Scientist: The target is an ASCH domain-containing protein: METLPKFALSIRQPWAWCIVNLGKDIENRDWPTRFRGPVCIHASKGVTRDEYEDCLATVHAISRTRPFPQGGVFPERDELQRGGIVATAEIVNCVDSSSSPWFFGRYGFVLRNVQPVKFIPVKGALSFFEWRKNLVEAGP

The starting nanobody is: QLQLVESGGGLVQAGGSMRLSCAASGSVKNAFMGWHRQAPGKQRELVAAIVNERTYYDDSVKGRFTISRDNTKNTVYLQMNSLKVEDTAVYYCARIDFPGTGERYWGQGTQVTVSS

The two are predicted to dock like this:
Amino acid sequence: METLPKFALSIRQPWAWCIVNLGKDIENRDWPTRFRGPVCIHASKGVTRDEYEDCLATVHAISRTRPFPQGGVFPERDELQRGGIVATAEIVNCVDSSSSPWFFGRYGFVLRNVQPVKFIPVKGALSFFEWRKNLVEAGP
Amino acid sequence: QLQLVESGGGLVQAGGSMRLSCAASGSVKNAFMGWHRQAPGKQRELVAAIVNERTYYDDSVKGRFTISRDNTKNTVYLQMNSLKVEDTAVYYCARIDFPGTGERYWGQGTQVTVSS
Repeated sequence: METLPKFALSIRQPWAWCIVNLGKDIENRDWPTRFRGPVCIHASKGVTRDEYEDCLATVHAISRTRPFPQGGVFPERDELQRGGIVATAEIVNCVDSSSSPWFFGRYGFVLRNVQPVKFIPVKGALSFFEWRKNLVEAGP
Repeated sequence: QLQLVESGGGLVQAGGSMRLSCAASGSVKNAFMGWHRQAPGKQRELVAAIVNERTYYDDSVKGRFTISRDNTKNTVYLQMNSLKVEDTAVYYCARIDFPGTGERYWGQGTQVTVSS
């Protein structure tokens, strides 16, 4: 049986949701990486009203020129999965320029092959981290 | 440290026009730049944003407000036309270097008062 990738990357909501559901193919950072290959997408625990609004504005701005095909509704803030692994992806590049509408950082980690997974509660950490060391124990 | 300074607010009659400016101490290129407003007794709300080369407007201002950016002056503008009394608020410029791990920066705000 194939196991999940060893390393995870924490991504704030709703941006992690956009990776899974809207084809967001860039993770923006102010630092570069040589990391390549499979990675777990970890949705960070916190989300503020301002962060939620920024993401919604971005989605609306993109949708004017690239309508998203699904008829679904952008989730409410309290409907977002947070504090755990939500997907796997592949980091295939790190760029300092891109034509992607999702690129607006100093560096962009290019994502491919995004696959949703059953939620796994995990404490986040900085950078790429070994997520199995950060598992959140379930109650009885 | 990045600083944002708003200007251009003041008193205007309903139906009038006003342009707000947000001068940044660093580059605004490729950044998320937005205008928020907070009316008395209300929560701060996002009014307009420019994300790369794309714009967003709240439904209450669409067609009346235009956000724009001058990368050579590191400045973001909000052109407000057909102003209504309901547009009375303190207007704040905001910047995010990411989304991701970047910081959010706010200006101190500029008062816009629309009289009938």

Colleague: None of these binders has been made or tested, so all structures and binding effects are predictions.

Scientist: Numbering sequentially along each chain, the first trial is R104K in the binder's CDR3. What does the arginine touch?

Colleague: The starting design has no reliable placement on the target, so its contacts are unknown. The substitution is expected to hurt, and the lysine variant cannot be placed either.

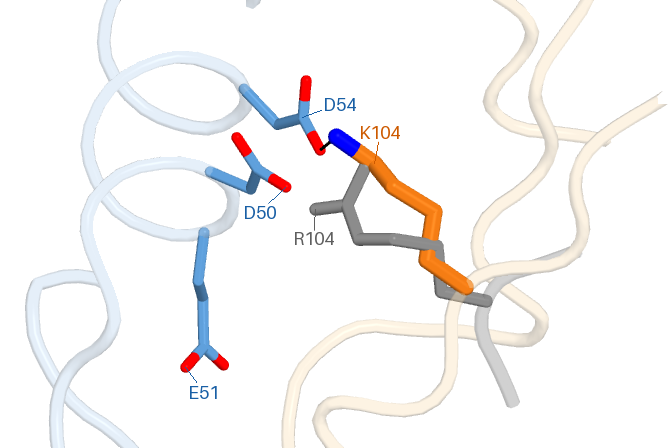
R104K is shown with the old side chain in gray, the new one in orange, and target D50, E51 and D54 in blue. Here and below, any dashes link polar atoms that lie close in one sampled model; the text counts only contacts that most of the models share.

Scientist: What about R54V, in CDR2?

Colleague: That is a poorer predicted binder than the start. Its position remains uncertain, so no contact explains why.

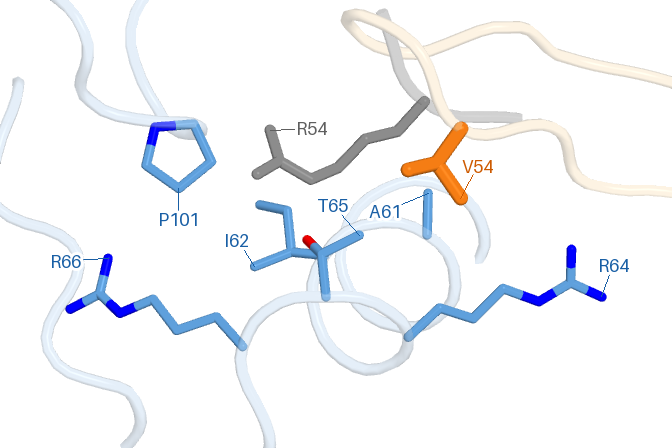
R54V is shown with target A61, I62, R64, T65, R66 and P101.

Scientist: And R104Y, trading the charge for an aromatic ring?

Colleague: It is predicted to weaken binding, again without a dependable pose.

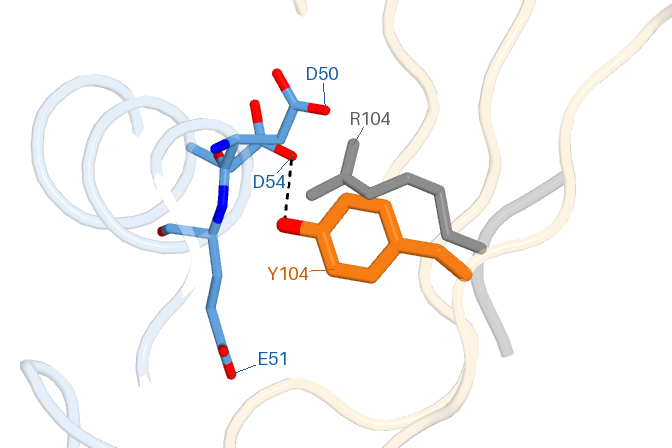
R104Y is shown with target D50, E51 and D54.

Scientist: How does P99F, in CDR3, fare?

Colleague: It is expected to be a weaker binder than the start. Exchanging rigid proline for phenylalanine leaves the placement unresolved.

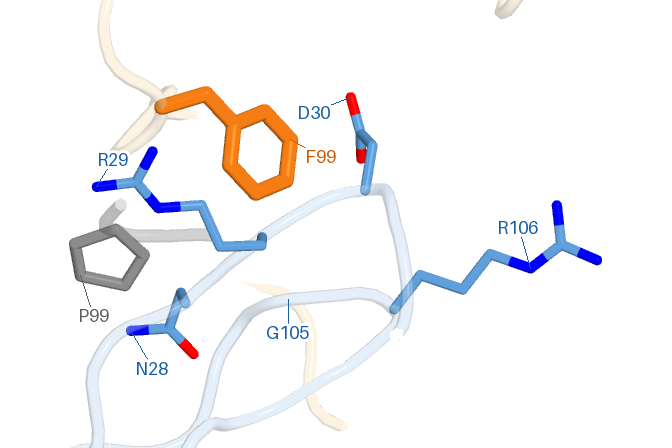
P99F is shown with target N28, R29, D30, G105 and R106, the old binder overlaid on the new pose.

Scientist: What does I96Y do in the same loop?

Colleague: It is predicted to be harmful, and the tyrosine has no identifiable partner.

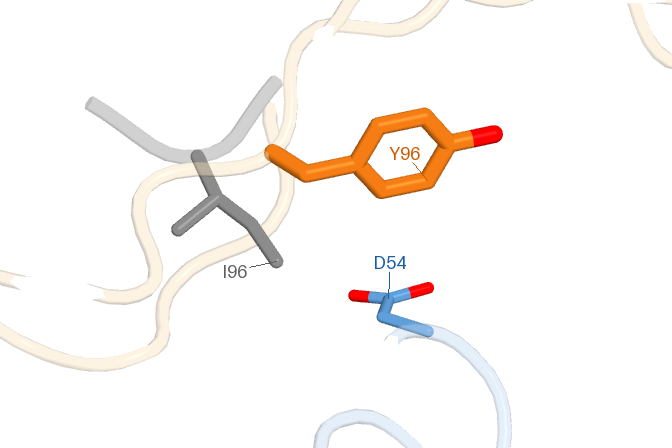
I96Y is shown with target D54.

Scientist: And P99I, with a branched aliphatic side chain?

Colleague: It is expected to hurt, and the binding mode stays unclear.

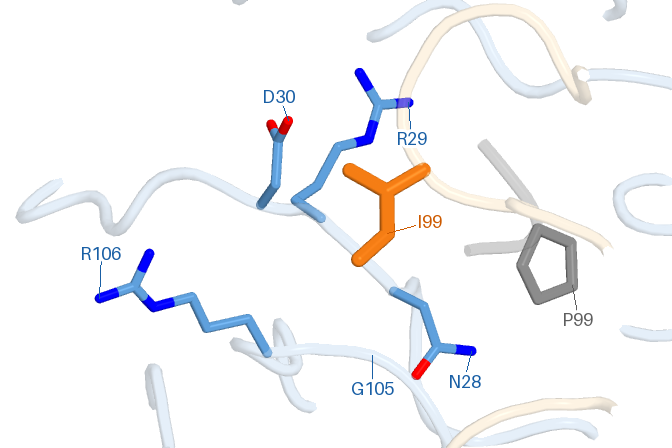
P99I is shown with target N28, R29, D30, G105 and R106, the old binder overlaid on the new pose.

Scientist: What about V51M, in CDR2?

Colleague: That is a far better predicted binder than the start, and it becomes the parent for subsequent substitutions. There is now a credible pose, with binder M51 resting against target A57, T58 and F104. Methionine is longer and more flexible than valine, so it plausibly reaches a largely nonpolar patch that valine cannot.

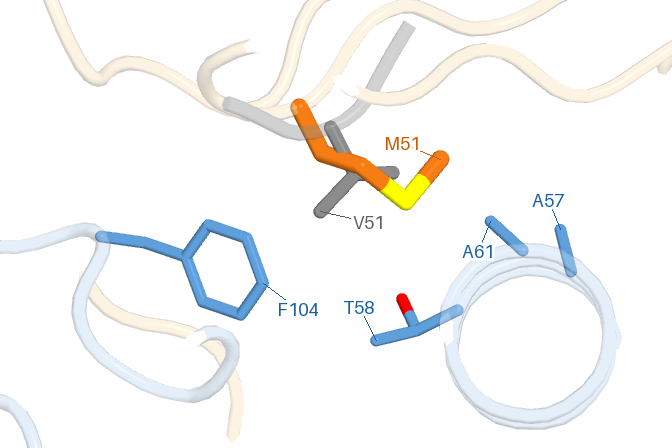
V51M is shown with target A57, T58, A61 and F104.

Scientist: On that parent, what do G100M and T101D do together in CDR3?

Colleague: Binder G100 grazes target R12 and W15, while T101 hydrogen-bonds to the target's N28 backbone and lies against its R29. The pair is predicted to weaken binding. M100 meets target S10 and L126, but D101 only brushes target R12, and neighboring contacts rearrange. Losing the threonine's interactions may outweigh the new packing, though neither substitution can be blamed alone.

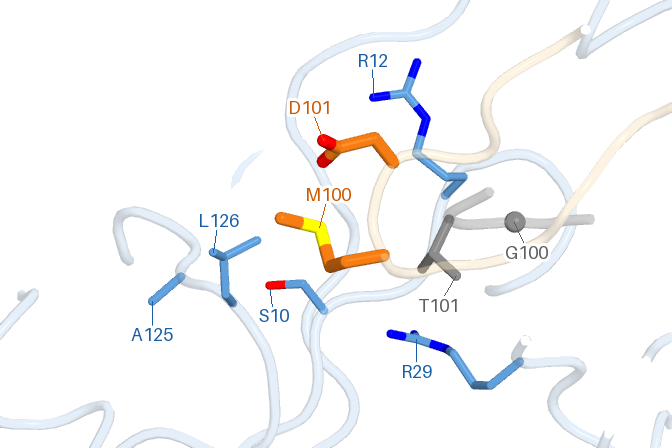
G100M and T101D are shown with target S10, R12, R29, A125 and L126, the old binder overlaid on the new pose.

Scientist: How does R104K fare with M51 in place?

Colleague: Here binder R104 forms a salt bridge with target D54, lies against target D50 and hydrogen-bonds to its backbone. The lysine variant is expected to be a much weaker binder, and it loses the defined pose. Lysine keeps the charge, but in this parent it probably cannot replace the several interactions of arginine's broad guanidinium group.

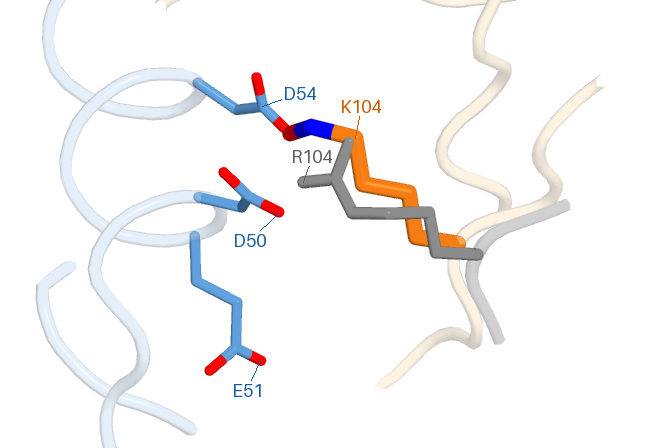
R104K is shown with target D50, E51 and D54.

Scientist: What about F98E, in CDR3?

Colleague: Binder F98 sits against target N28, R29, D30, G105 and R106. The substitution is predicted to be harmless but brings no gain, so the parent stays. E98 still touches target R29 and D30 and adds a hydrogen bond to the D30 backbone. That bond may offset the reduced packing and the repulsion from target E27 and D30.

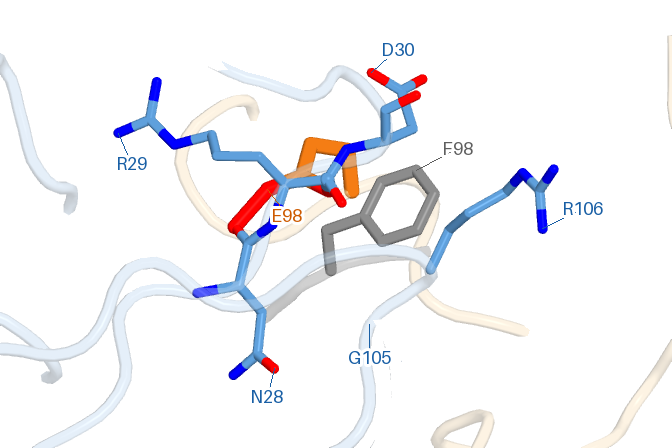
F98E is shown with target N28, R29, D30, G105 and R106.

Scientist: And P99G, next door?

Colleague: Binder P99 leans on target W15 and F104. Glycine is predicted to strengthen binding, and it joins the parent. G99 itself only skims target D30 and W31, but binder F98 trades some packing for a backbone-to-backbone hydrogen bond with target D30, and binder N30 reaches target F103. Glycine's flexibility likely lets the loop bring its main chain against the target's.

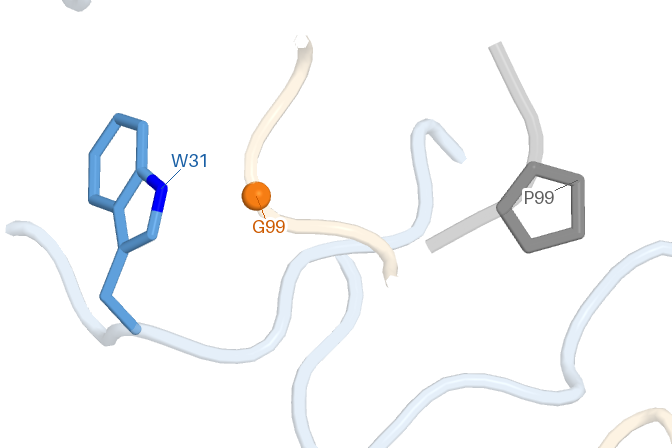
P99G is shown with target W31, the old binder overlaid on the new pose.

Scientist: What happens with F32W in CDR1 plus R95Y in CDR3?

Colleague: Binder F32 contacts target D54 and F104, and R95 makes a salt bridge with target D30. Together the substitutions are expected to hurt. W32 keeps the packing and adds a hydrogen bond to target T58, but Y95 finds no lasting partner, and binder F98 loses its backbone pairing with target D30. The losses around D30 may be responsible, though this trial does not separate the two changes.

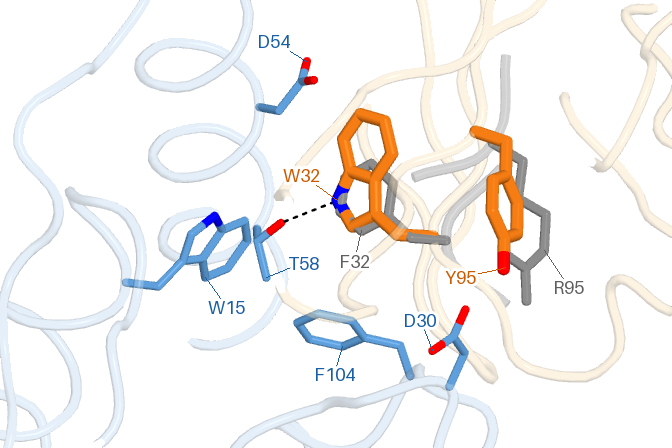
F32W and R95Y are shown with target W15, D30, D54, T58 and F104.

Scientist: How about I96R with R104K, both in CDR3?

Colleague: Binder I96 rests on target D54, while R104 has its salt bridge to that residue and its contacts with target D50. The combination is a better predicted binder, and both substitutions are carried forward. R96 forms salt bridges with target D50, E51 and D54. K104 still bridges to D54 and touches D50, though without the backbone bond, and binder R44 loses its bridge to D50.

Scientist: How does that fit with R104K alone?

Colleague: Lysine alone is predicted to be harmful in two earlier backgrounds. Perhaps R96 now holds the target's acidic helix, making arginine at binder position 104 dispensable. That is an inference, since no variant isolates I96R.

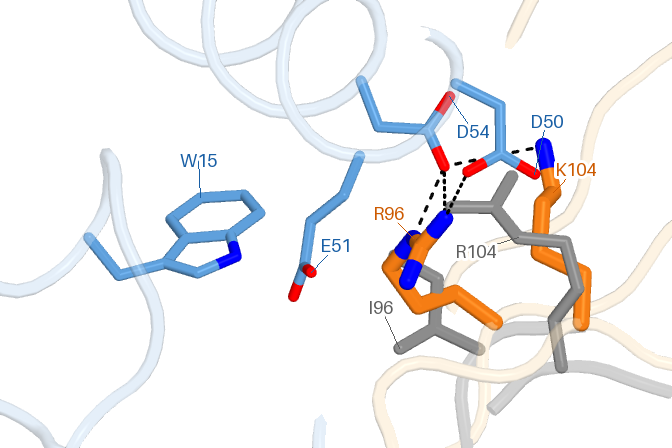
I96R and R104K are shown with target W15, D50, E51 and D54.

Scientist: What does T101Y do?

Colleague: In this parent, binder T101 makes only glancing contact with target R12. Tyrosine is expected to help, and it is kept. Y101 settles against target L126, and the binder's G99 backbone gains a hydrogen bond to target W31. The ring probably covers a hydrophobic surface beyond threonine's reach, although binder E103 also comes near the like-charged target D30.

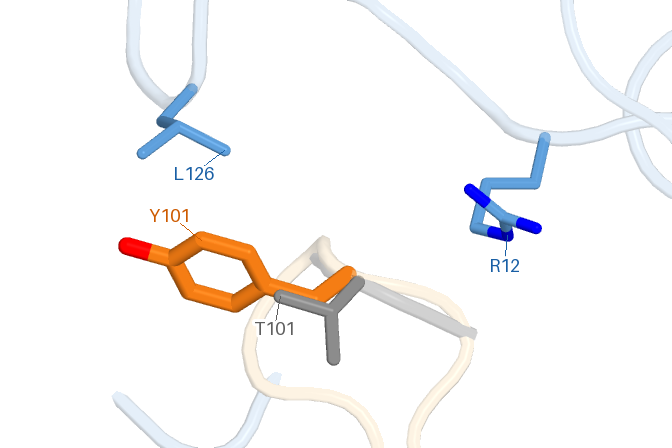
T101Y is shown with target R12 and L126.

Scientist: And G102Y, one position along?

Colleague: Binder G102 lightly touches target R12 and E51. This substitution is predicted to weaken binding greatly. The variant has no trustworthy pose, so contacts cannot explain it. The loop may need glycine's flexibility here, or may lack room for a ring.

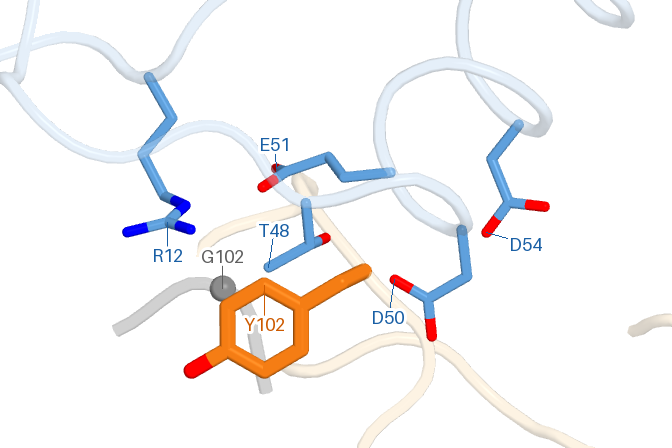
G102Y is shown with target R12, T48, D50, E51 and D54, the variant overlaid on the earlier design's pose.

Scientist: What about F32R together with R96K?

Colleague: Binder F32 lies against target D54 and F104, and R96 bridges target D50, E51 and D54. The result is a far poorer predicted binder that can no longer be placed reliably. Arginine may be a bad substitute for the ring beside target F104, lysine may span the acidic cluster less well, or both.

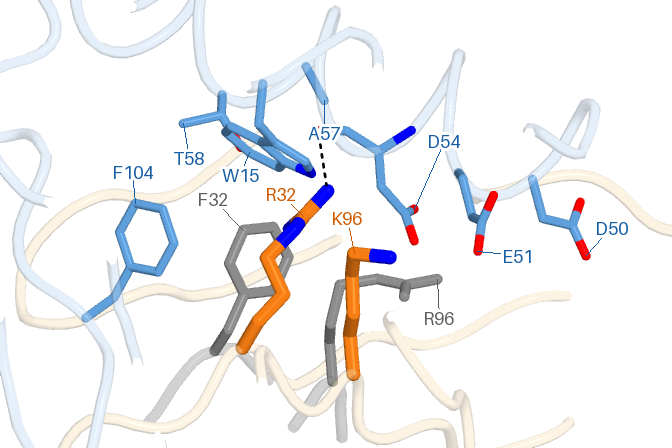
F32R and R96K are shown with target W15, D50, E51, D54, A57, T58 and F104.

Scientist: How do M51F and G100S fare together?

Colleague: Binder M51 now contacts target T58 and F104, while G100 brushes target R12 and L126. The pair is expected to hurt. F51 keeps the methionine's partners and adds target A61, and S100 remains marginal. However, binder F98 loses its packing on target R29 and its backbone bonds to target D30. Either substitution might shift CDR3, at a cost the added contacts do not repay.

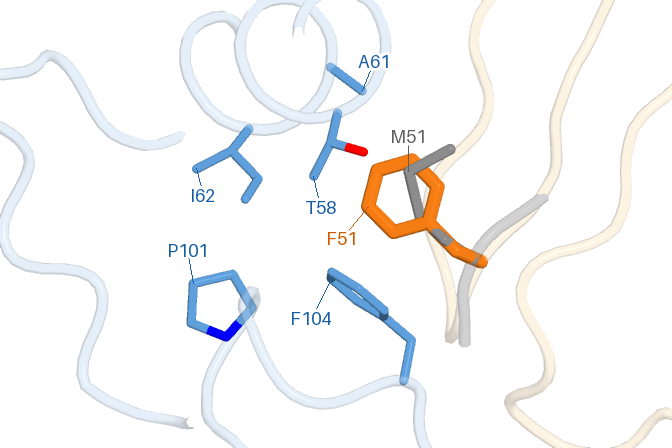
M51F is shown with target T58, A61, I62, P101 and F104.

Scientist: And F98L?

Colleague: Binder F98 now lies against target N28, R29, F104 and G105, with its backbone bonded to target D30. The leucine variant is expected to be a much weaker binder. L98 keeps the backbone bonds and touches target N28, R29 and D30, but misses F104 and G105. Binder R96 also loses its bridge to target D50, while binder R44 gains one.

Scientist: Why would that differ from F98E?

Colleague: That trial's parent has binder P99 covering target F104. With glycine at 99, the ring at 98 may inherit that job, though the parents differ elsewhere too.

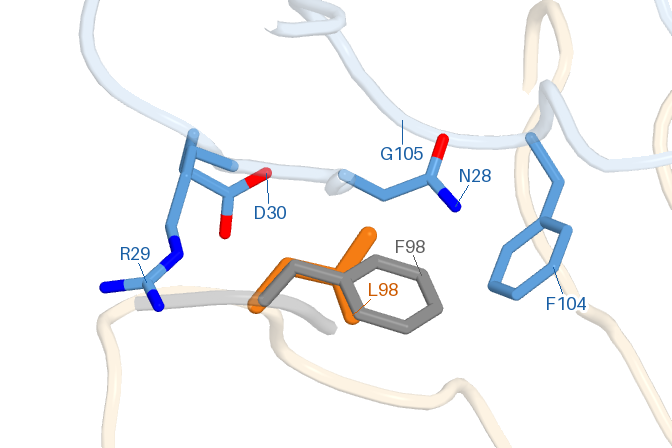
F98L is shown with target N28, R29, D30, F104 and G105.

Scientist: Which design is best overall?

Colleague: The one carrying V51M, I96R, P99G, T101Y and R104K, a far better predicted binder than the start, with a confidently modelled interface: QLQLVESGGGLVQAGGSMRLSCAASGSVKNAFMGWHRQAPGKQRELVAAIMNERTYYDDSVKGRFTISRDNTKNTVYLQMNSLKVEDTAVYYCARRDFGGYGEKYWGQGTQVTVSS

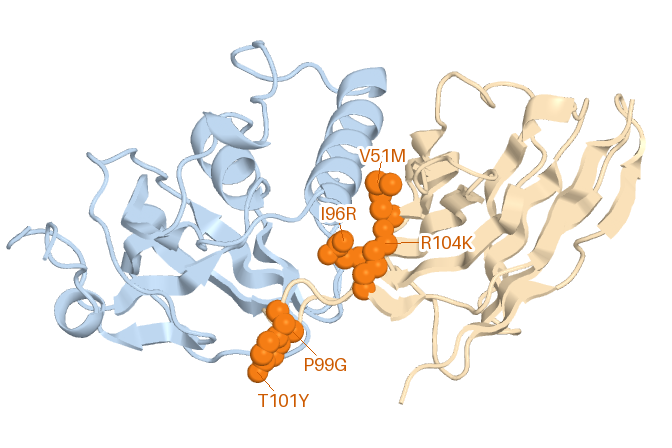
The final complex is shown with the target in pale blue, the binder in pale orange, and side chains that differ from the start as orange spheres.

Scientist: So what does this target want from a binder?

Colleague: The predictions favor nonpolar packing around target F104, supplied by methionine at binder position 51 and phenylalanines at 32 and 98. They favor positive charge facing target D50, E51 and D54, here binder R96 accompanied by K104. They also favor glycine at 99, with the CDR3 backbone bonding to target D30 and W31, and tyrosine at 101 against target L126. In CDR2, binder N52 bonds to the target's F103 backbone, R54 meets target I62, T65 and P101, and Y56 rests on target A57 and H60, though no trial probes these in a defined pose.

The predictions argue against tyrosine at binder position 102, leucine at 98 in the final loop, and lysine at 104 without R96. Replacing F32 and R96 together is also expected to hurt badly. Extra packing is not enough in itself, since the variants that gain it while losing the backbone pairing with target D30 are poorer predicted binders.